# An antibody Fv against a Campylobacter concisus relaxase domain

The binder covered a loop, the adjoining acidic start of a helix, and a neighbouring strand on a relaxase/mobilization nuclease domain-containing protein from Campylobacter concisus.

Target sequence: MLVKFLRTYTGGGLGSINYLLNERKAAGTARVIKGDENLTRAIIKGITYKQKTCFGVLSFEEKYDFLTEEQKLKIIKDFERALLGEYMLERTNVLWVEHSDKDGRLELNFLIPKR

Starting Fv: VH: DVQLQESGPSLVKPSQTLSLTCSVTGDSITSKNWSWIRKFPGNRLEYMGYVQYGGNTAYNPSLKSRISITRDTSKNQYYLDLNSVTTEDTATYYCANYRGAYWGQGTLVTVSA VL: DIVLTQSPATLSVTPGNSVSLSCRASQSVYKVLHWYQQKSHESPRLLIKFANQRQSGIPSRFSGSGSGTDFTLSINSVETEDFGMYFCQQLVKSPHTFGGGTKLEIK

All structures and outcomes here were computed, and none was measured experimentally. Binder residues carry H: (heavy) or L: (light), target residues have no prefix, and numbering is sequential along each chain. Each variant was built on and compared with the template, the best design so far.

## Around target Thr68 and Leu73

The first variant changed H:tyrosine 50 to asparagine and L:valine 92 to asparagine, and predicted affinity fell sharply. H:Tyr50 in CDR-H2 had rested against Thr68, and L:Val92 in CDR-L3 against Leu73. Small polar amides may have replaced that packing poorly, but the variant could not be placed reliably on the target.

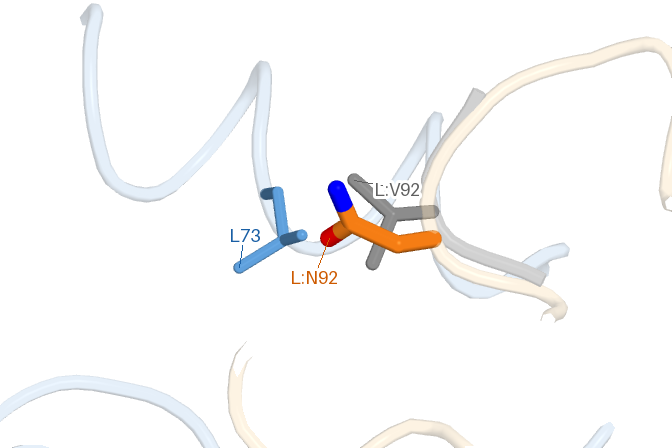
L:valine 92 to asparagine beside target Leu73, with the old side chain gray, the new one orange and the target blue. Each close-up shows one of several predicted models, with close polar atoms joined by dashes; only those that persist from model to model count as bonds in the text.

Changing H:asparagine 33 to arginine and H:tyrosine 50 to arginine was expected to reduce affinity greatly. H:Asn33 had hydrogen-bonded to the Asp65 backbone, near where H:Tyr50 met Thr68. No dependable pose emerged; two long cations perhaps fitted this loop badly despite its acidity.

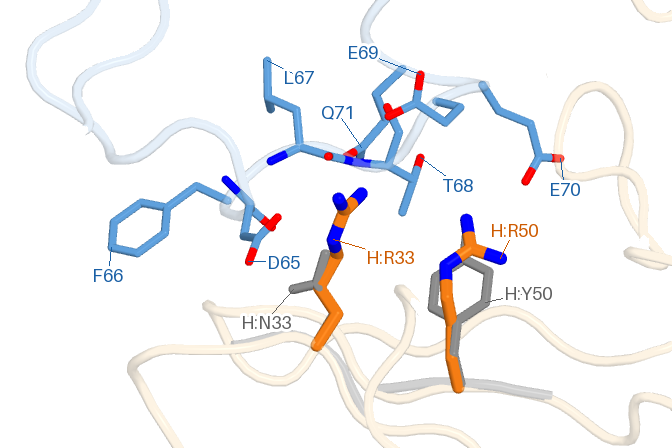
H:asparagine 33 and H:tyrosine 50 to arginine, overlaid on the template's pose along target Asp65 to Gln71.

With L:leucine 91 to arginine and L:valine 92 to isoleucine, predicted affinity decreased steeply. L:Leu91 had only grazed Glu69 and Glu70, while its neighbour lay against Leu73. Arginine could in principle pair with those glutamates, but the uncertain structure established no such pairing. Crowding from either edit was one possible cause.

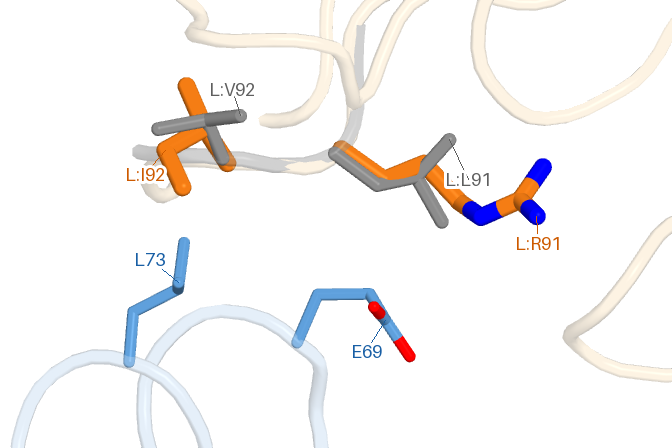
L:leucine 91 to arginine and L:valine 92 to isoleucine near target Glu69 and Leu73.

Combining H:tyrosine 50 to arginine, L:tyrosine 30 to glutamate and L:valine 92 to alanine was predicted to diminish binding severely. The ring of L:Tyr30 in CDR-L1 had lain across Lys34 and Leu73. The new contacts were unresolved, but glutamate and alanine offered Leu73 less nonpolar surface, and Thr68 again lost an aromatic partner.

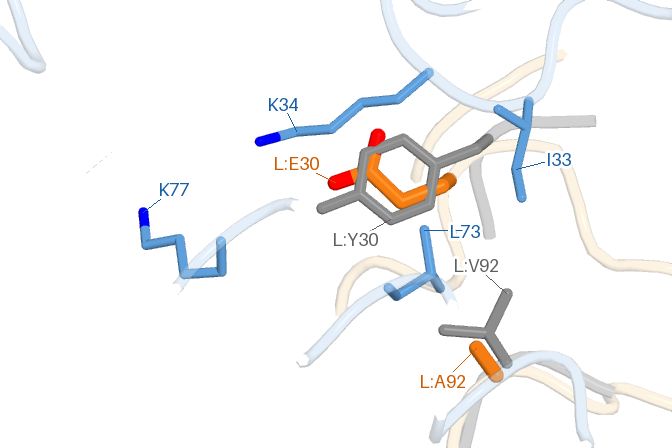
L:tyrosine 30 to glutamate and L:valine 92 to alanine near target Lys34 and Leu73.

The next variant took H:tyrosine 50 to phenylalanine, H:tyrosine 98 to arginine and L:tyrosine 30 to phenylalanine. Predicted affinity fell far below the template's. H:Tyr98 in CDR-H3 had pressed against Thr68 and hydrogen-bonded to the Glu69 backbone. Its replacement was the most drastic edit, since the others removed only hydroxyls, but without a trustworthy pose or separate edits the cause stayed open.

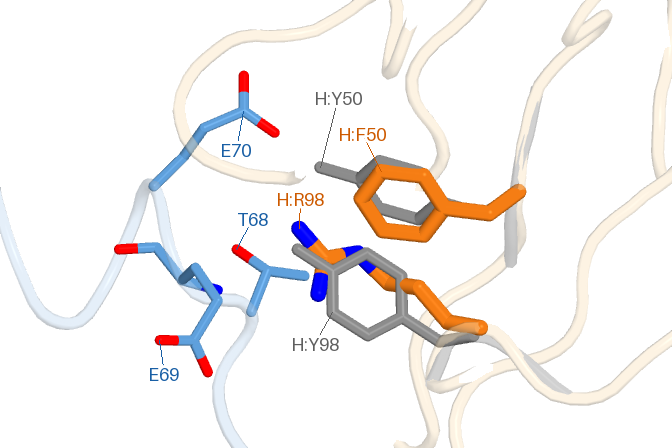
H:tyrosine 98 to arginine and H:tyrosine 50 to phenylalanine, overlaid on the template's pose by target Thr68, Glu69 and Glu70.

## Around target Phe66 and Glu70

Editing H:tyrosine 53 to arginine and L:histidine 96 to serine was expected to reduce affinity. The tyrosine had leaned on Phe66, and the histidine had hydrogen-bonded to Glu70. Placement was uncertain, though arginine may have matched the aromatic partner less well, and serine may have been too short to reach the carboxylate.

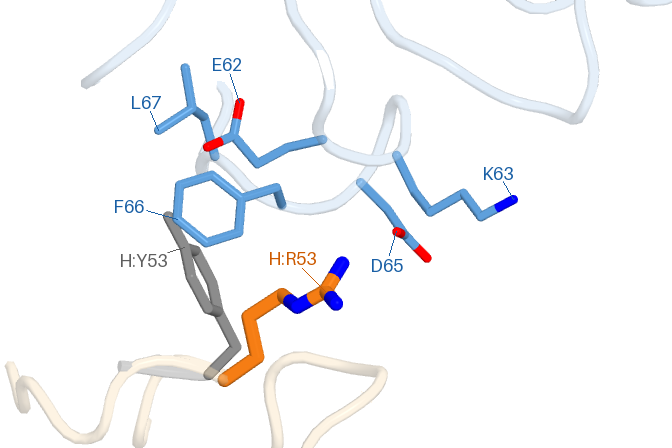
H:tyrosine 53 to arginine near target Glu62, Asp65 and Phe66.

After L:valine 92 to leucine and L:serine 94 to glutamine, predicted affinity decreased. The valine had contacted Leu73, while L:Ser94 had bonded to Glu70 through its own backbone, which glutamine could also supply. The modelled complex was too uncertain to explain the loss, and the starting Fv remained the template.

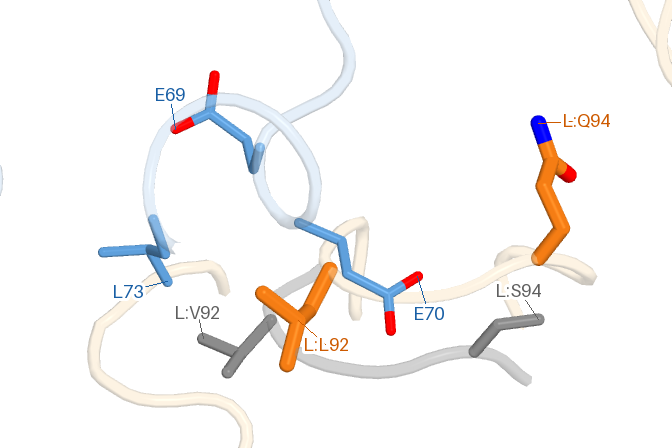
L:valine 92 to leucine and L:serine 94 to glutamine beside target Glu69, Glu70 and Leu73.

## The mixed charges around target Arg31 and Glu69

Together, H:arginine 99 to leucine, L:valine 32 to asparagine and L:valine 92 to lysine were predicted to boost binding, and all three entered the template. H:Arg99 had packed against Tyr64 and Asp65 and formed salt bridges with Glu69 and Glu98, but it also sat near the positive Arg31 and Lys72. Leucine merely brushed Tyr64 and Asp65. L:Asn32 kept valine's contact with Glu69, while L:Lys92 traded packing against Leu73 for glancing contact with it and Glu70. Relief of repulsion may have outweighed the lost bridges, and lysine may have suited the acidic helix, but no edit was isolated.

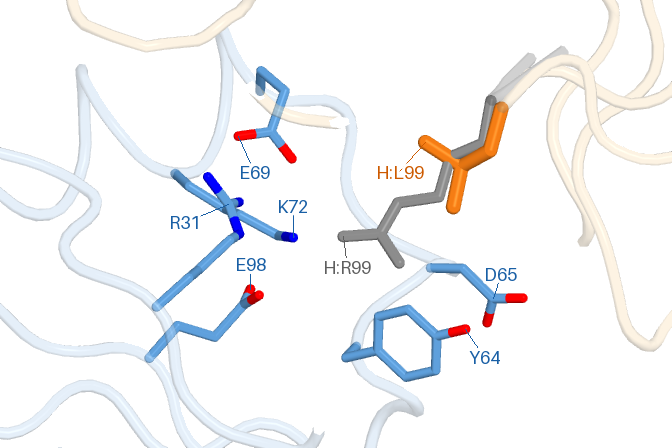
H:arginine 99 to leucine among target Arg31, Tyr64, Asp65, Glu69, Lys72 and Glu98.

With L:lysine 31 to glutamine and L:glutamine 53 to isoleucine, predicted affinity rose, and both edits were carried forward. L:Gln31 skimmed target Val32, as the lysine had. In CDR-L2, L:Ile53 gave up a hydrogen bond to the Ala30 backbone and lightly touched Ala30 and Arg31. These contacts did not explain the gain, although removing a positive charge near a strand bearing Arg31 and Lys34 might have helped.

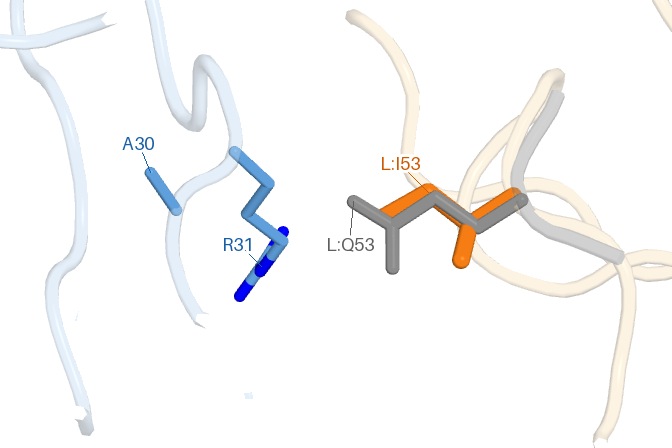
L:glutamine 53 to isoleucine beside target Ala30 and Arg31.

Reverting L:asparagine 32 to valine, L:isoleucine 53 to glutamine and L:lysine 92 to valine was expected to reduce affinity substantially, so the template stood. L:Asn32 had packed against Glu69, the other two had made only marginal contacts, and the variant had no reliable placement. Because it retained H:Leu99 and L:Gln31, those edits apparently could not sustain the predicted gains alone.

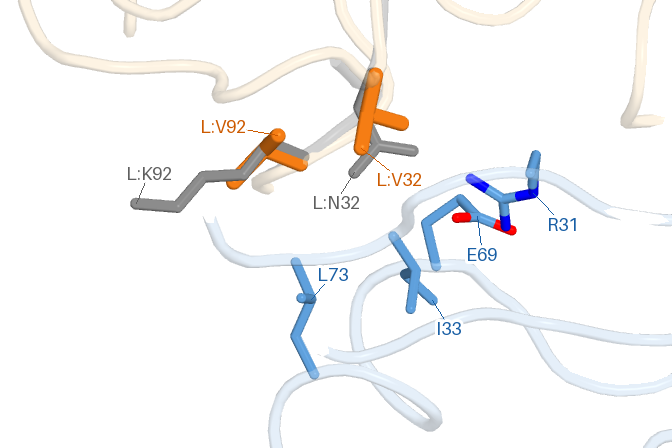
L:asparagine 32 and L:lysine 92 to valine, overlaid on the template's pose near target Glu69 and Leu73.

## The target strand and the neighbouring helix and loop

Changing L:glutamine 31 to phenylalanine and L:serine 94 to leucine was expected to enhance affinity, and this variant became the template. L:Phe31 settled against target Val32, which glutamine had scarcely reached, while L:Leu94 preserved the backbone hydrogen bond to Glu70. Covering a hydrophobic strand residue with a ring was a plausible reason, though leucine may also have contributed.

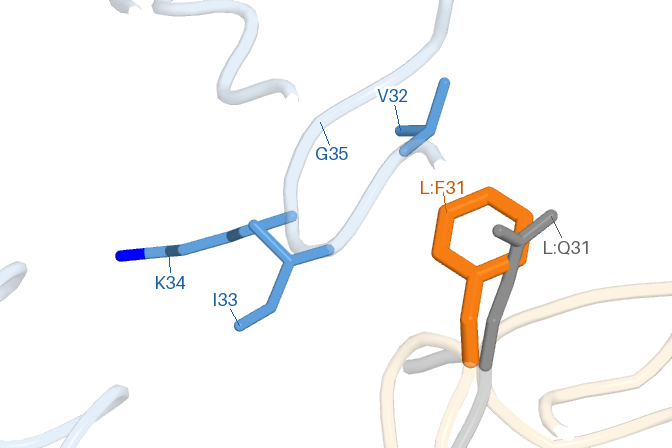
L:glutamine 31 to phenylalanine beside target Val32, Ile33 and Lys34.

A variant with L:phenylalanine 50 to glutamate and L:histidine 96 to asparagine saw predicted affinity fall steeply. L:Phe50 had spanned Arg31 and Glu69, and L:His96 had both packed against and hydrogen-bonded to Glu70. The new arrangement was unclear, but glutamate may have been repelled by Glu69, and asparagine may have missed Glu70.

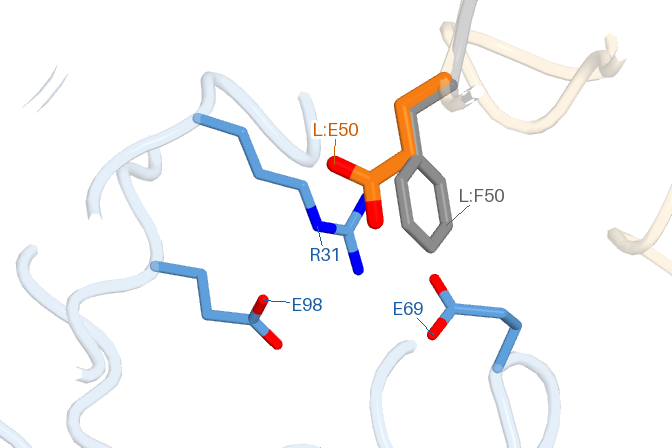
L:phenylalanine 50 to glutamate, overlaid on the template's pose by target Arg31, Glu69 and Glu98.

Pairing H:serine 31 to asparagine with L:phenylalanine 31 to valine was predicted to diminish binding. H:Asn31, like serine, made only faint contact with Asp65 and Phe66. L:Val31 met target Ile33 instead of Val32. That shift supported the idea that covering target Val32 was useful, without proving it.

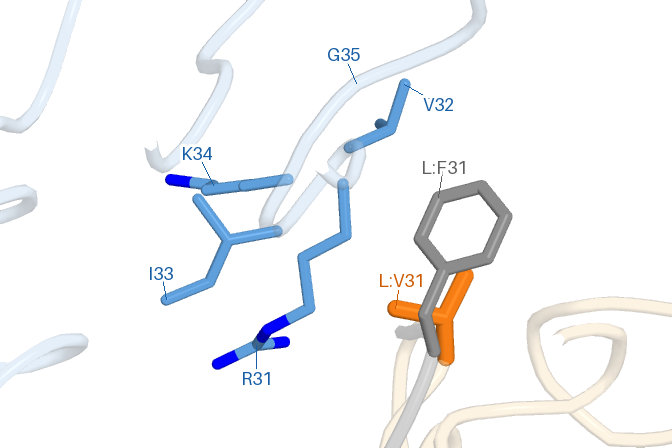
L:phenylalanine 31 to valine beside target Val32 and Ile33.

Following H:tyrosine 53 to phenylalanine and L:phenylalanine 50 to tryptophan, predicted affinity decreased. H:Phe53 still lay against Phe66, whereas L:Trp50 kept Arg31 but no longer packed against Glu69. The larger ring may have fitted less well between the two, although the missing heavy-chain hydroxyl could also have mattered.

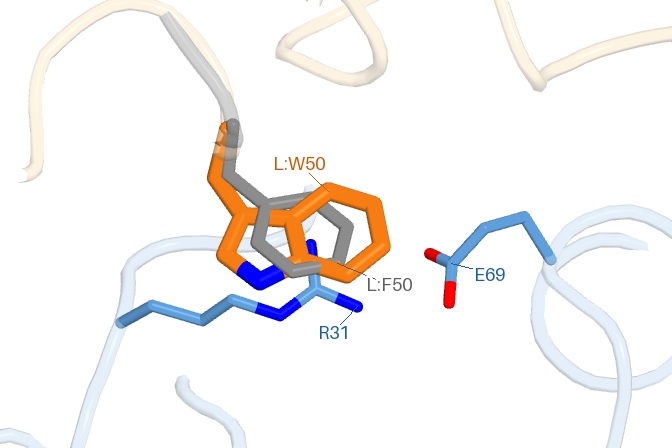
L:phenylalanine 50 to tryptophan beside target Arg31 and Glu69.

Editing H:tyrosine 53 to glutamine, L:tyrosine 30 to isoleucine and L:phenylalanine 50 to tyrosine made predicted affinity fall sharply. This removed the rings that had met Phe66, Lys34 and Leu73, and added a hydroxyl to the ring by Arg31 and Glu69. Lost aromatic packing was a reasonable suspect, but no credible pose confirmed it.

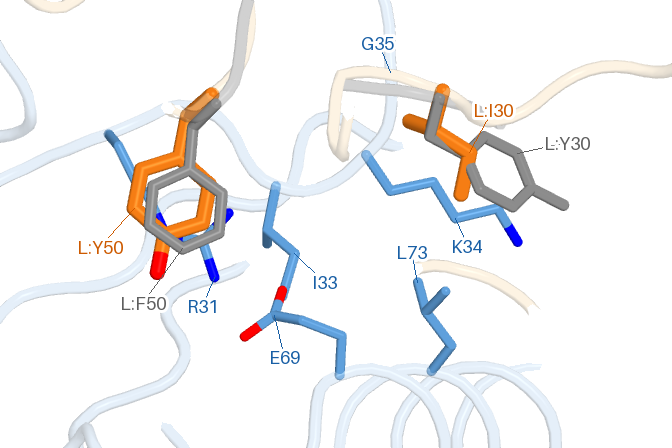
L:phenylalanine 50 to tyrosine and L:tyrosine 30 to isoleucine, overlaid on the template's pose near target Arg31, Lys34, Glu69 and Leu73.

## The whole interface

The best design carried H:Leu99, L:Phe31, L:Asn32, L:Ile53, L:Lys92 and L:Leu94. Its predicted affinity was far above the starting Fv's, and its interface was modelled with confidence.

Final Fv: VH: DVQLQESGPSLVKPSQTLSLTCSVTGDSITSKNWSWIRKFPGNRLEYMGYVQYGGNTAYNPSLKSRISITRDTSKNQYYLDLNSVTTEDTATYYCANYLGAYWGQGTLVTVSA VL: DIVLTQSPATLSVTPGNSVSLSCRASQSVYFNLHWYQQKSHESPRLLIKFANIRQSGIPSRFSGSGSGTDFTLSINSVETEDFGMYFCQQLKKLPHTFGGGTKLEIK

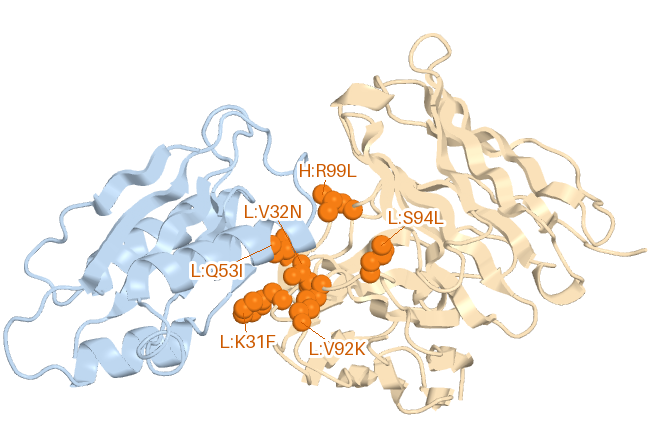
The final complex, with the target pale blue, the binder pale orange and side chains that differ from the start as orange spheres.

The predictions favored aromatic side chains across this site: H:Tyr50 and H:Tyr98 on Thr68, H:Tyr53 on Phe66, L:Tyr30 on Lys34 and Leu73, L:Phe31 on Val32, and L:Phe50 across Arg31 and Glu69. L:Ile53 and L:Asn32 added packing against Arg31 and Glu69, respectively, in the final model. Hydrogen bonds completed the interface, from H:Asn33 and H:Gln52 to the target loop's backbone, and from H:Tyr98, L:His96 and the L:Leu94 backbone to Glu70.

Because edits always came in groups, preferences at single positions remained inferences. The predictions leaned toward neutral residues at H:99 and L:31, near the target's basic side chains, and accepted lysine at L:92, beside the acidic helix. They disfavored variants that replaced contacting rings with charged or smaller side chains, enlarged L:Phe50, shortened L:His96, or introduced arginine along the acidic loop and helix.